The starting design was a nanobody that sat against a patch of strands, loops and helix on a bacterial branched-chain-amino-acid aminotransferase. Every structure and outcome described here is a computational prediction, and none comes from an assay.

Target sequence: MHVMVAAWEWGAYLGDDGINKGIRIRVSSFTRHHVNATMCRAKANGNYMNSMMALQEALHDGYDEALLLDANGFVMEGSGENIFIVRDGVLHTPDLTSALDGITRKTVIELAGEIGVPVVERRITRDEIYIADEAFFTGTAAEVTPIREVDNRQIGSGSRGPITERLQKMYFDQVHGRRETRPEWLAYV

Starting nanobody: QVQLVETGGGLVQPGGSLRLSCAASGFTGRIEFIGWARQVPGKGLEWVSYIQRDGTIFYQDSVKGRFTISRDNAKSTVYLQMNSLKPEDTAVYYCATLSIDDYTGRPTLSWGQGTQVTVSS

Residues are numbered sequentially along each chain, without an antibody numbering scheme. The nanobody's E32 and F33 (CDR1) and L98 (CDR3) covered a nonpolar surface formed by the target's V90, P118 and V120. Framework W47 also lay on target P118 and hydrogen-bonded to the backbone of G89. In CDR2, Y50 rested on target G116 and P118, and F58 on I115 and G116. In CDR3, P107 fitted against target H92 and R122, while R106 made a hydrogen bond to T125 and a salt bridge with D127.

Each mutant was compared with the parent sequence, meaning the best design up to that point, and replaced it only by ranking higher.

Y103D/P107R was predicted to be very harmful, and no reliable pose emerged. The binder's Y103 had made no consistent contact, but P107 had lain against target H92 and R122. A long, positive side chain beside R122 could be a poor substitute for compact proline, although either mutation might have been responsible.

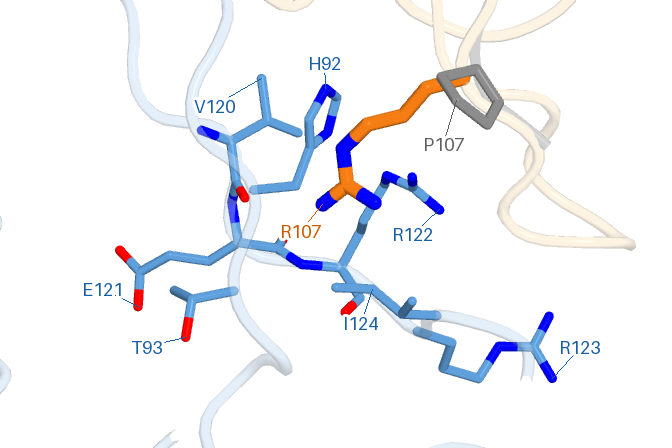
P107R laid onto the parent's pose near target H92 and R122, with the old side chain gray, the new one orange and target residues blue. Each close-up shows one of several predicted models, with close polar atoms joined by dashes; the description keeps to bonds found in a majority of the models.

With Q52K/F58G, the modelled interaction got stronger. In CDR2, Q52 had lacked a stable partner, whereas K52 hydrogen-bonded to the backbone of target V119. G58 gave up the phenylalanine's contacts with target I115 and G116. The binder's W47 gained target V90 and Y50 gained V117, while L98 lost V120. Lysine's reach may have helped, as may the room left by the missing ring. Both mutations entered the parent sequence.

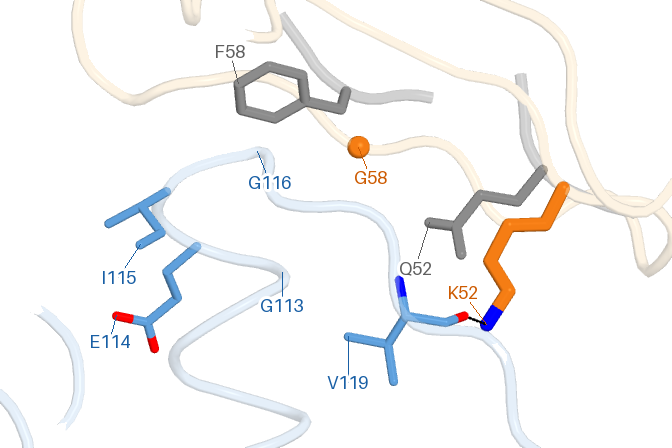
Q52K and F58G beside target G113 to G116 and V119.

G105S ranked higher and was also kept. The CDR3 glycine had only grazed target R122, but the serine formed a hydrogen bond to it through the main chain. The binder's W47 also gained a hydrogen bond to the backbone of target D88, and D61 came against I115. Serine is less flexible than glycine and may have steadied the loop in a suitable shape.

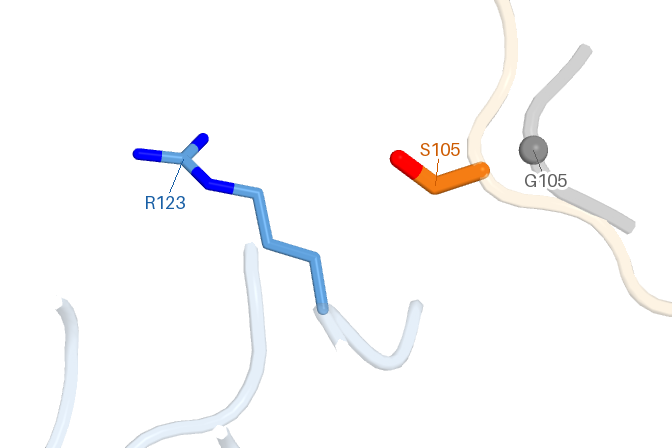
G105S next to target R123.

K52L/R106K made the modelled interaction much weaker. The binder's L52, with no polar group on its side chain, lost the hydrogen bond to target V119. K106 kept a positive charge yet lost arginine's salt bridge with target D127 and its contact with E128. A main-chain hydrogen bond between binder Y59 and target G116 also disappeared. Each mutation removed a polar anchor, so their costs could not be separated.

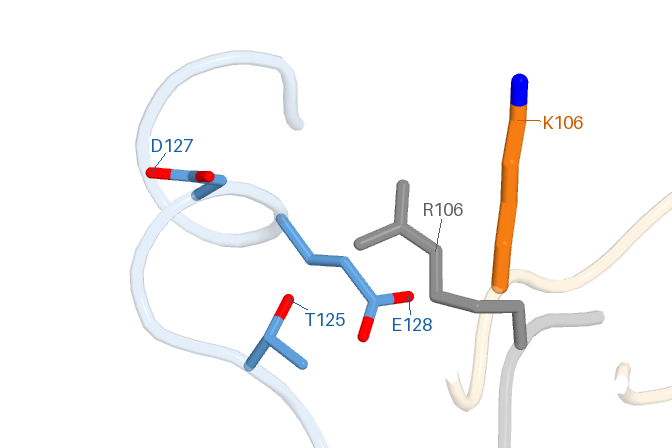
R106K near target T125, D127 and E128.

L109F ranked far below the parent sequence. The CDR3 leucine had rested on target D88, and phenylalanine reached V90 as well. Despite this and some new contacts elsewhere, the hydrogen bonds from binder W47 to target D88 and from Y59 to G116 were lost, along with Y50's contact with V117. The larger ring probably disturbed the fit of the surrounding interface.

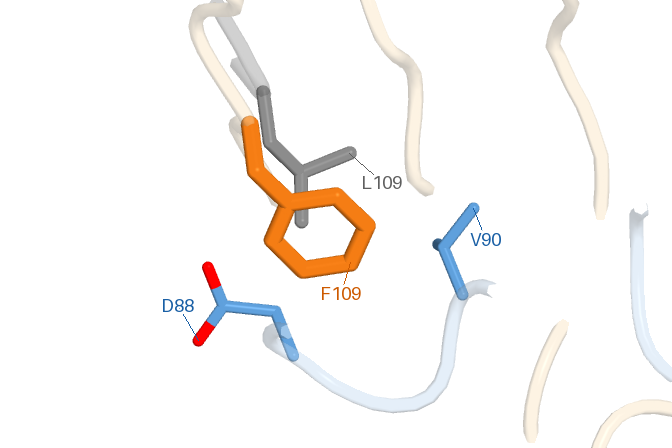
L109F beside target D88 and V90.

I100V/R106Q was predicted to do substantial harm. The binder's I100 had lain against target R122, which the shorter valine scarcely reached. Neutral Q106 could not form the salt bridge with target D127 and found no lasting partner. The pose shifted and binder P107 left target H92, suggesting that one or both of the original side chains had helped to position CDR3.

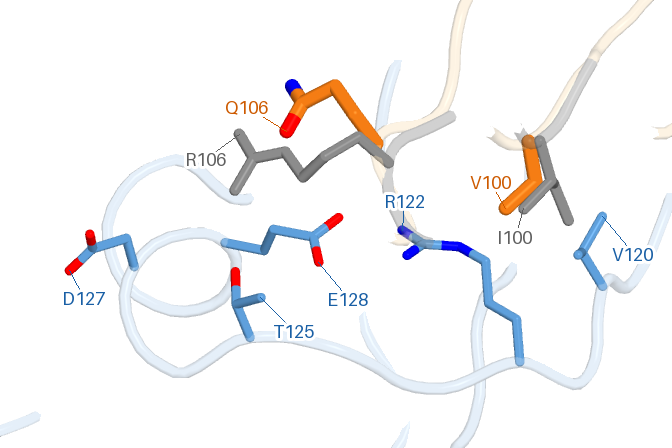
I100V and R106Q with target V120, R122, T125, D127 and E128.

The modelled interaction also weakened sharply with R106N/P107T. The binder's N106, short and uncharged, held neither D127 nor E128 on the target. T107 kept proline's contact with target R122 but lost H92, and L98 came away from V90. The missing salt bridge was a plausible cause, but so was the loss of proline's rigid ring.

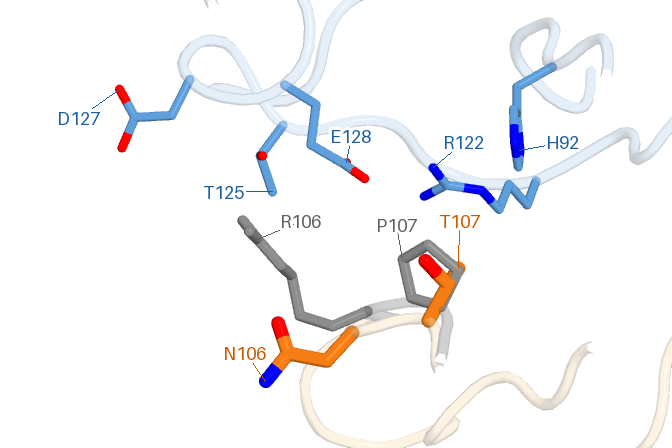
R106N and P107T with target H92, R122, T125, D127 and E128.

E32W/L109R ranked much lower and could not be placed with confidence. In the parent sequence, E32 had touched target V120 and L109 had touched D88. Arginine might seem a natural partner for that aspartate, but both replacements added bulk, and either could have crowded the interface.

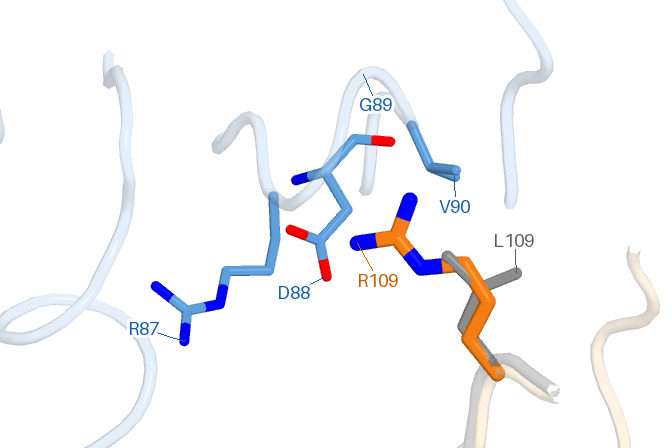
L109R laid onto the parent's pose beside target R87, D88, G89 and V90.

For S105H/L109F, the prediction was strongly harmful. The binder's H105 kept the main-chain hydrogen bond to target R122 and added contacts with F74 and R123. F109 again reached target V90, the same hydrogen bonds to D88 and G116 vanished, and binder D61 came close to the like-charged target E114. L109F had been very harmful alone, so histidine did not rescue it, and its own effect remained unclear.

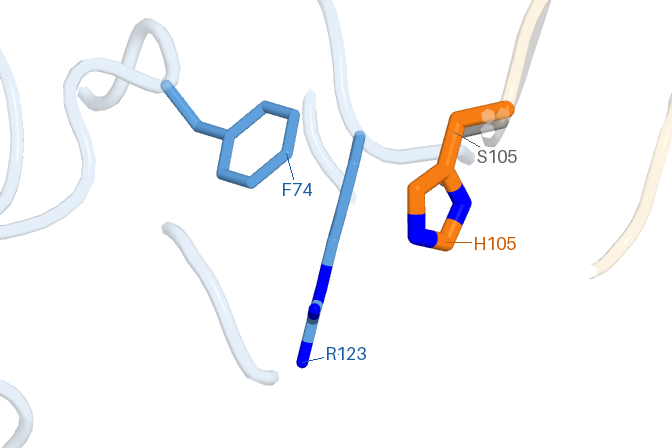
S105H beside target F74 and R123.

E32D/Y59T was predicted to be helpful and became part of the parent sequence. The binder's D32 stayed on target V120, and L98 regained contact with that valine. T59, in CDR2, only brushed target G113 to G116, losing the main-chain hydrogen bond that Y59 had made with G116. Binder W47 also lost its hydrogen bond to target D88, and D61 left I115. These contacts did not readily explain the gain, but they showed that the lost bonds were not indispensable.

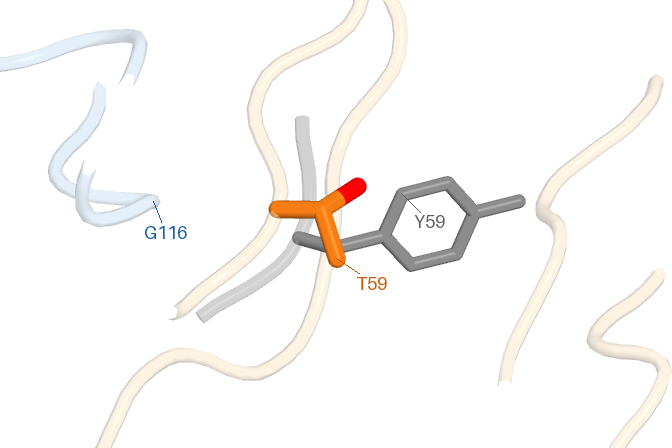
Y59T next to target G116.

F33N/S105G fell far lower in rank, with no dependable pose. The binder's F33 had spanned target V90, P118 and V120, a nonpolar surface poorly suited to a small, polar asparagine. Restoring glycine also removed the serine that had bonded to target R122 and rested on R123, so both mutations may have contributed.

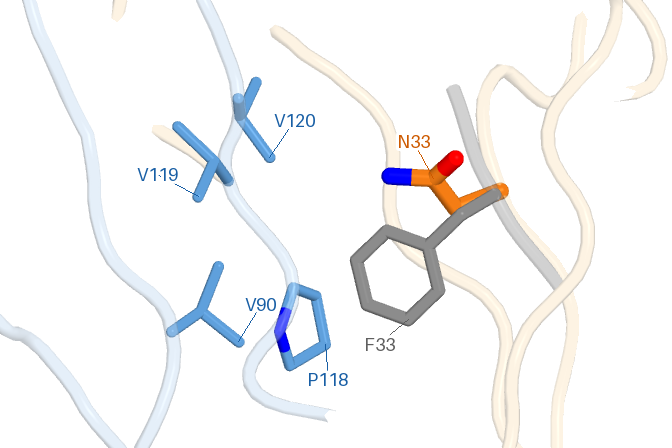
F33N laid onto the parent's pose over target V90, P118, V119 and V120.

T59W/S105G weakened the modelled interaction. Where T59 had made only glancing contact, the binder's W59 formed main-chain hydrogen bonds with target G113 and G116, although framework K64 lost its bond to the backbone of E114. G105 lost the hydrogen bond to target R122 and hardly met R123. Given the earlier benefit of G105S alone, its reversal was a likely contributor.

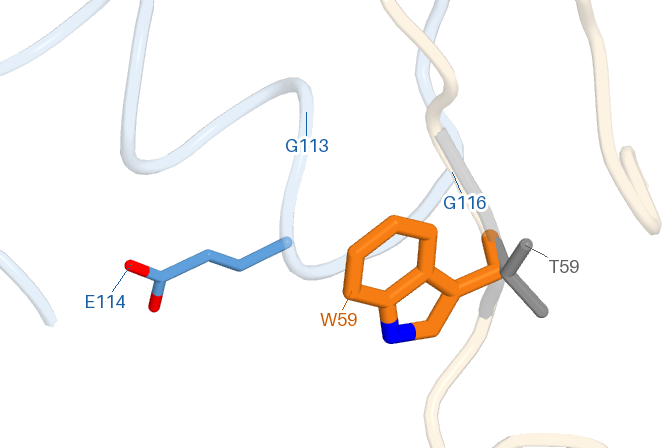
T59W beside target G113, E114 and G116.

F33T was predicted to be severely harmful, leaving no trustworthy pose. This single mutation isolated the importance of the binder's F33. Threonine, like asparagine, is much smaller and more polar than phenylalanine, and presumably could not cover target V90, P118 and V120 as the ring had.

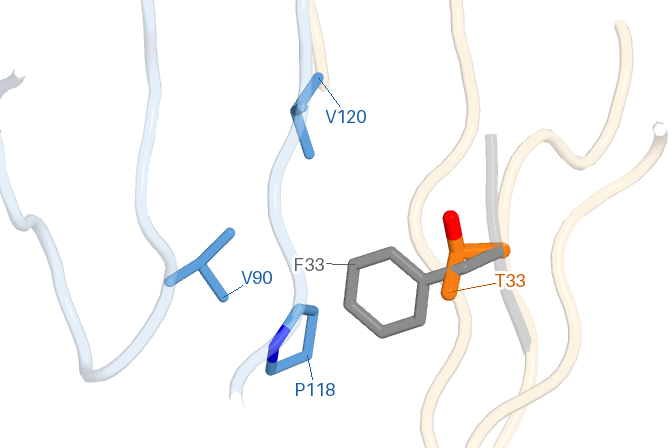
F33T laid onto the parent's pose over target V90, P118 and V120.

R106K/L109D ranked far lower, and its placement was uncertain. The mutant replaced the arginine that paired with target D127, a role lysine had not filled earlier. The binder's L109 had by then only skimmed target D88 and V90, but an aspartate there could have been repelled by D88.

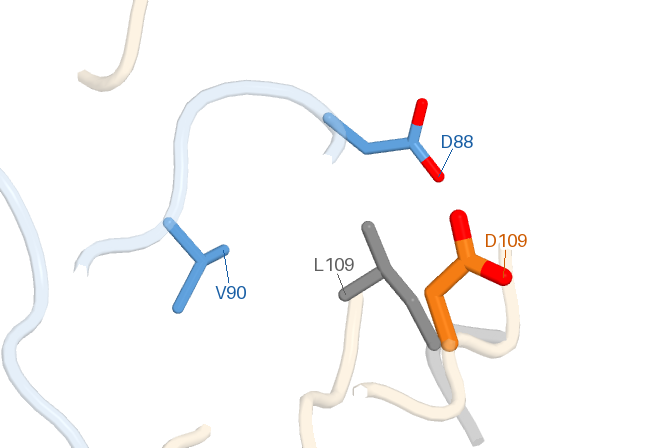
L109D laid onto the parent's pose near target D88 and V90.

With F33T/G58E, the modelled interaction was much weaker and no convincing pose was found. The binder's G58 had lain lightly against target G113 and G116, where glutamate would add bulk and charge. However, removing the F33 ring from the nonpolar patch had been enough alone to give such a result, so little could be learned about G58E.

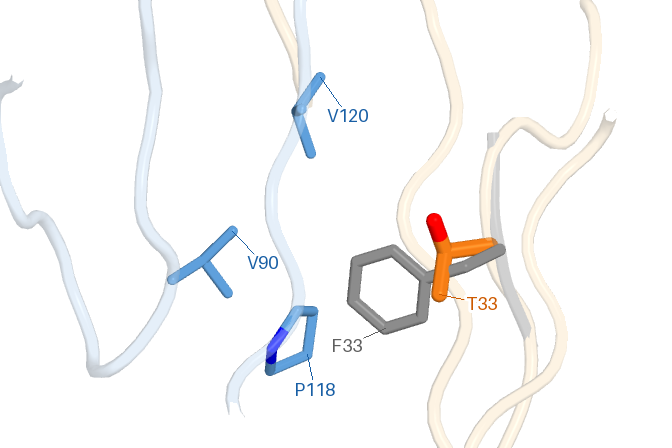
F33T, from the F33T/G58E mutant, laid onto the parent's pose over target V90, P118 and V120.

Y50M/L98R ranked well below the parent sequence and adopted a different pose. The binder's Y50 had covered target G116, V117 and P118 and hydrogen-bonded to the V117 backbone, while L98 had rested on V120. In the new pose, M50 lay on target Y48, and R98 touched L55, hydrogen-bonded to S79 and formed salt bridges with E65 and E81. Losing the tyrosine or bringing a charge to the nonpolar patch may have dislodged the binder, and the new contacts did not compensate.

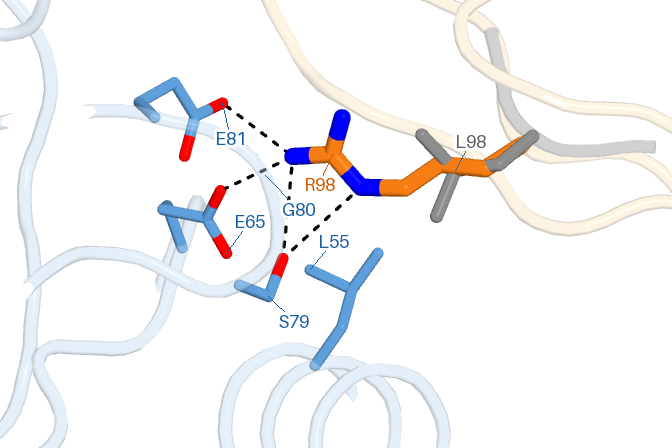
L98R, with the old binder laid onto the new pose, near target L55, E65, S79, G80 and E81.

The best design overall carried E32D/Q52K/F58G/Y59T/G105S. It ranked far higher than the starting design, and its interface was predicted with confidence.

Final nanobody: QVQLVETGGGLVQPGGSLRLSCAASGFTGRIDFIGWARQVPGKGLEWVSYIKRDGTIGTQDSVKGRFTISRDNAKSTVYLQMNSLKPEDTAVYYCATLSIDDYTSRPTLSWGQGTQVTVSS

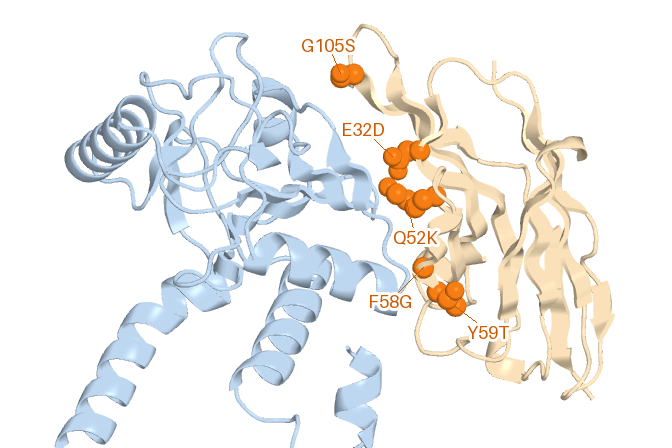
The whole final complex, with the target pale blue, the binder pale orange and side chains that differ from the start as orange spheres.

Against this target, the predictions favor a binder that covers V90, P118 and V120 with large nonpolar side chains. The clearest case is an aromatic ring at binder position 33, supported by W47, Y50 and L98. They also favor hydrogen bonds to the target's exposed backbone, such as those from W47 to G89, Y50 to V117, K52 to V119 and K64 to E114.

In CDR3, the predictions favor serine over glycine at 105, with I100 and P107 against target R122 and arginine at 106 paired with D127. Every mutant lacking that arginine ranked far lower, though each carried a second mutation. Small residues at binder positions 58 and 59 and aspartate at 32 belonged to helpful pairs, but their separate value is unknown.

The predictions argue against a small polar residue at binder position 33 and phenylalanine at 109. With less certainty, they also disfavor charged residues at 98, 107 or 109, and any added contact that comes at the expense of the existing fit.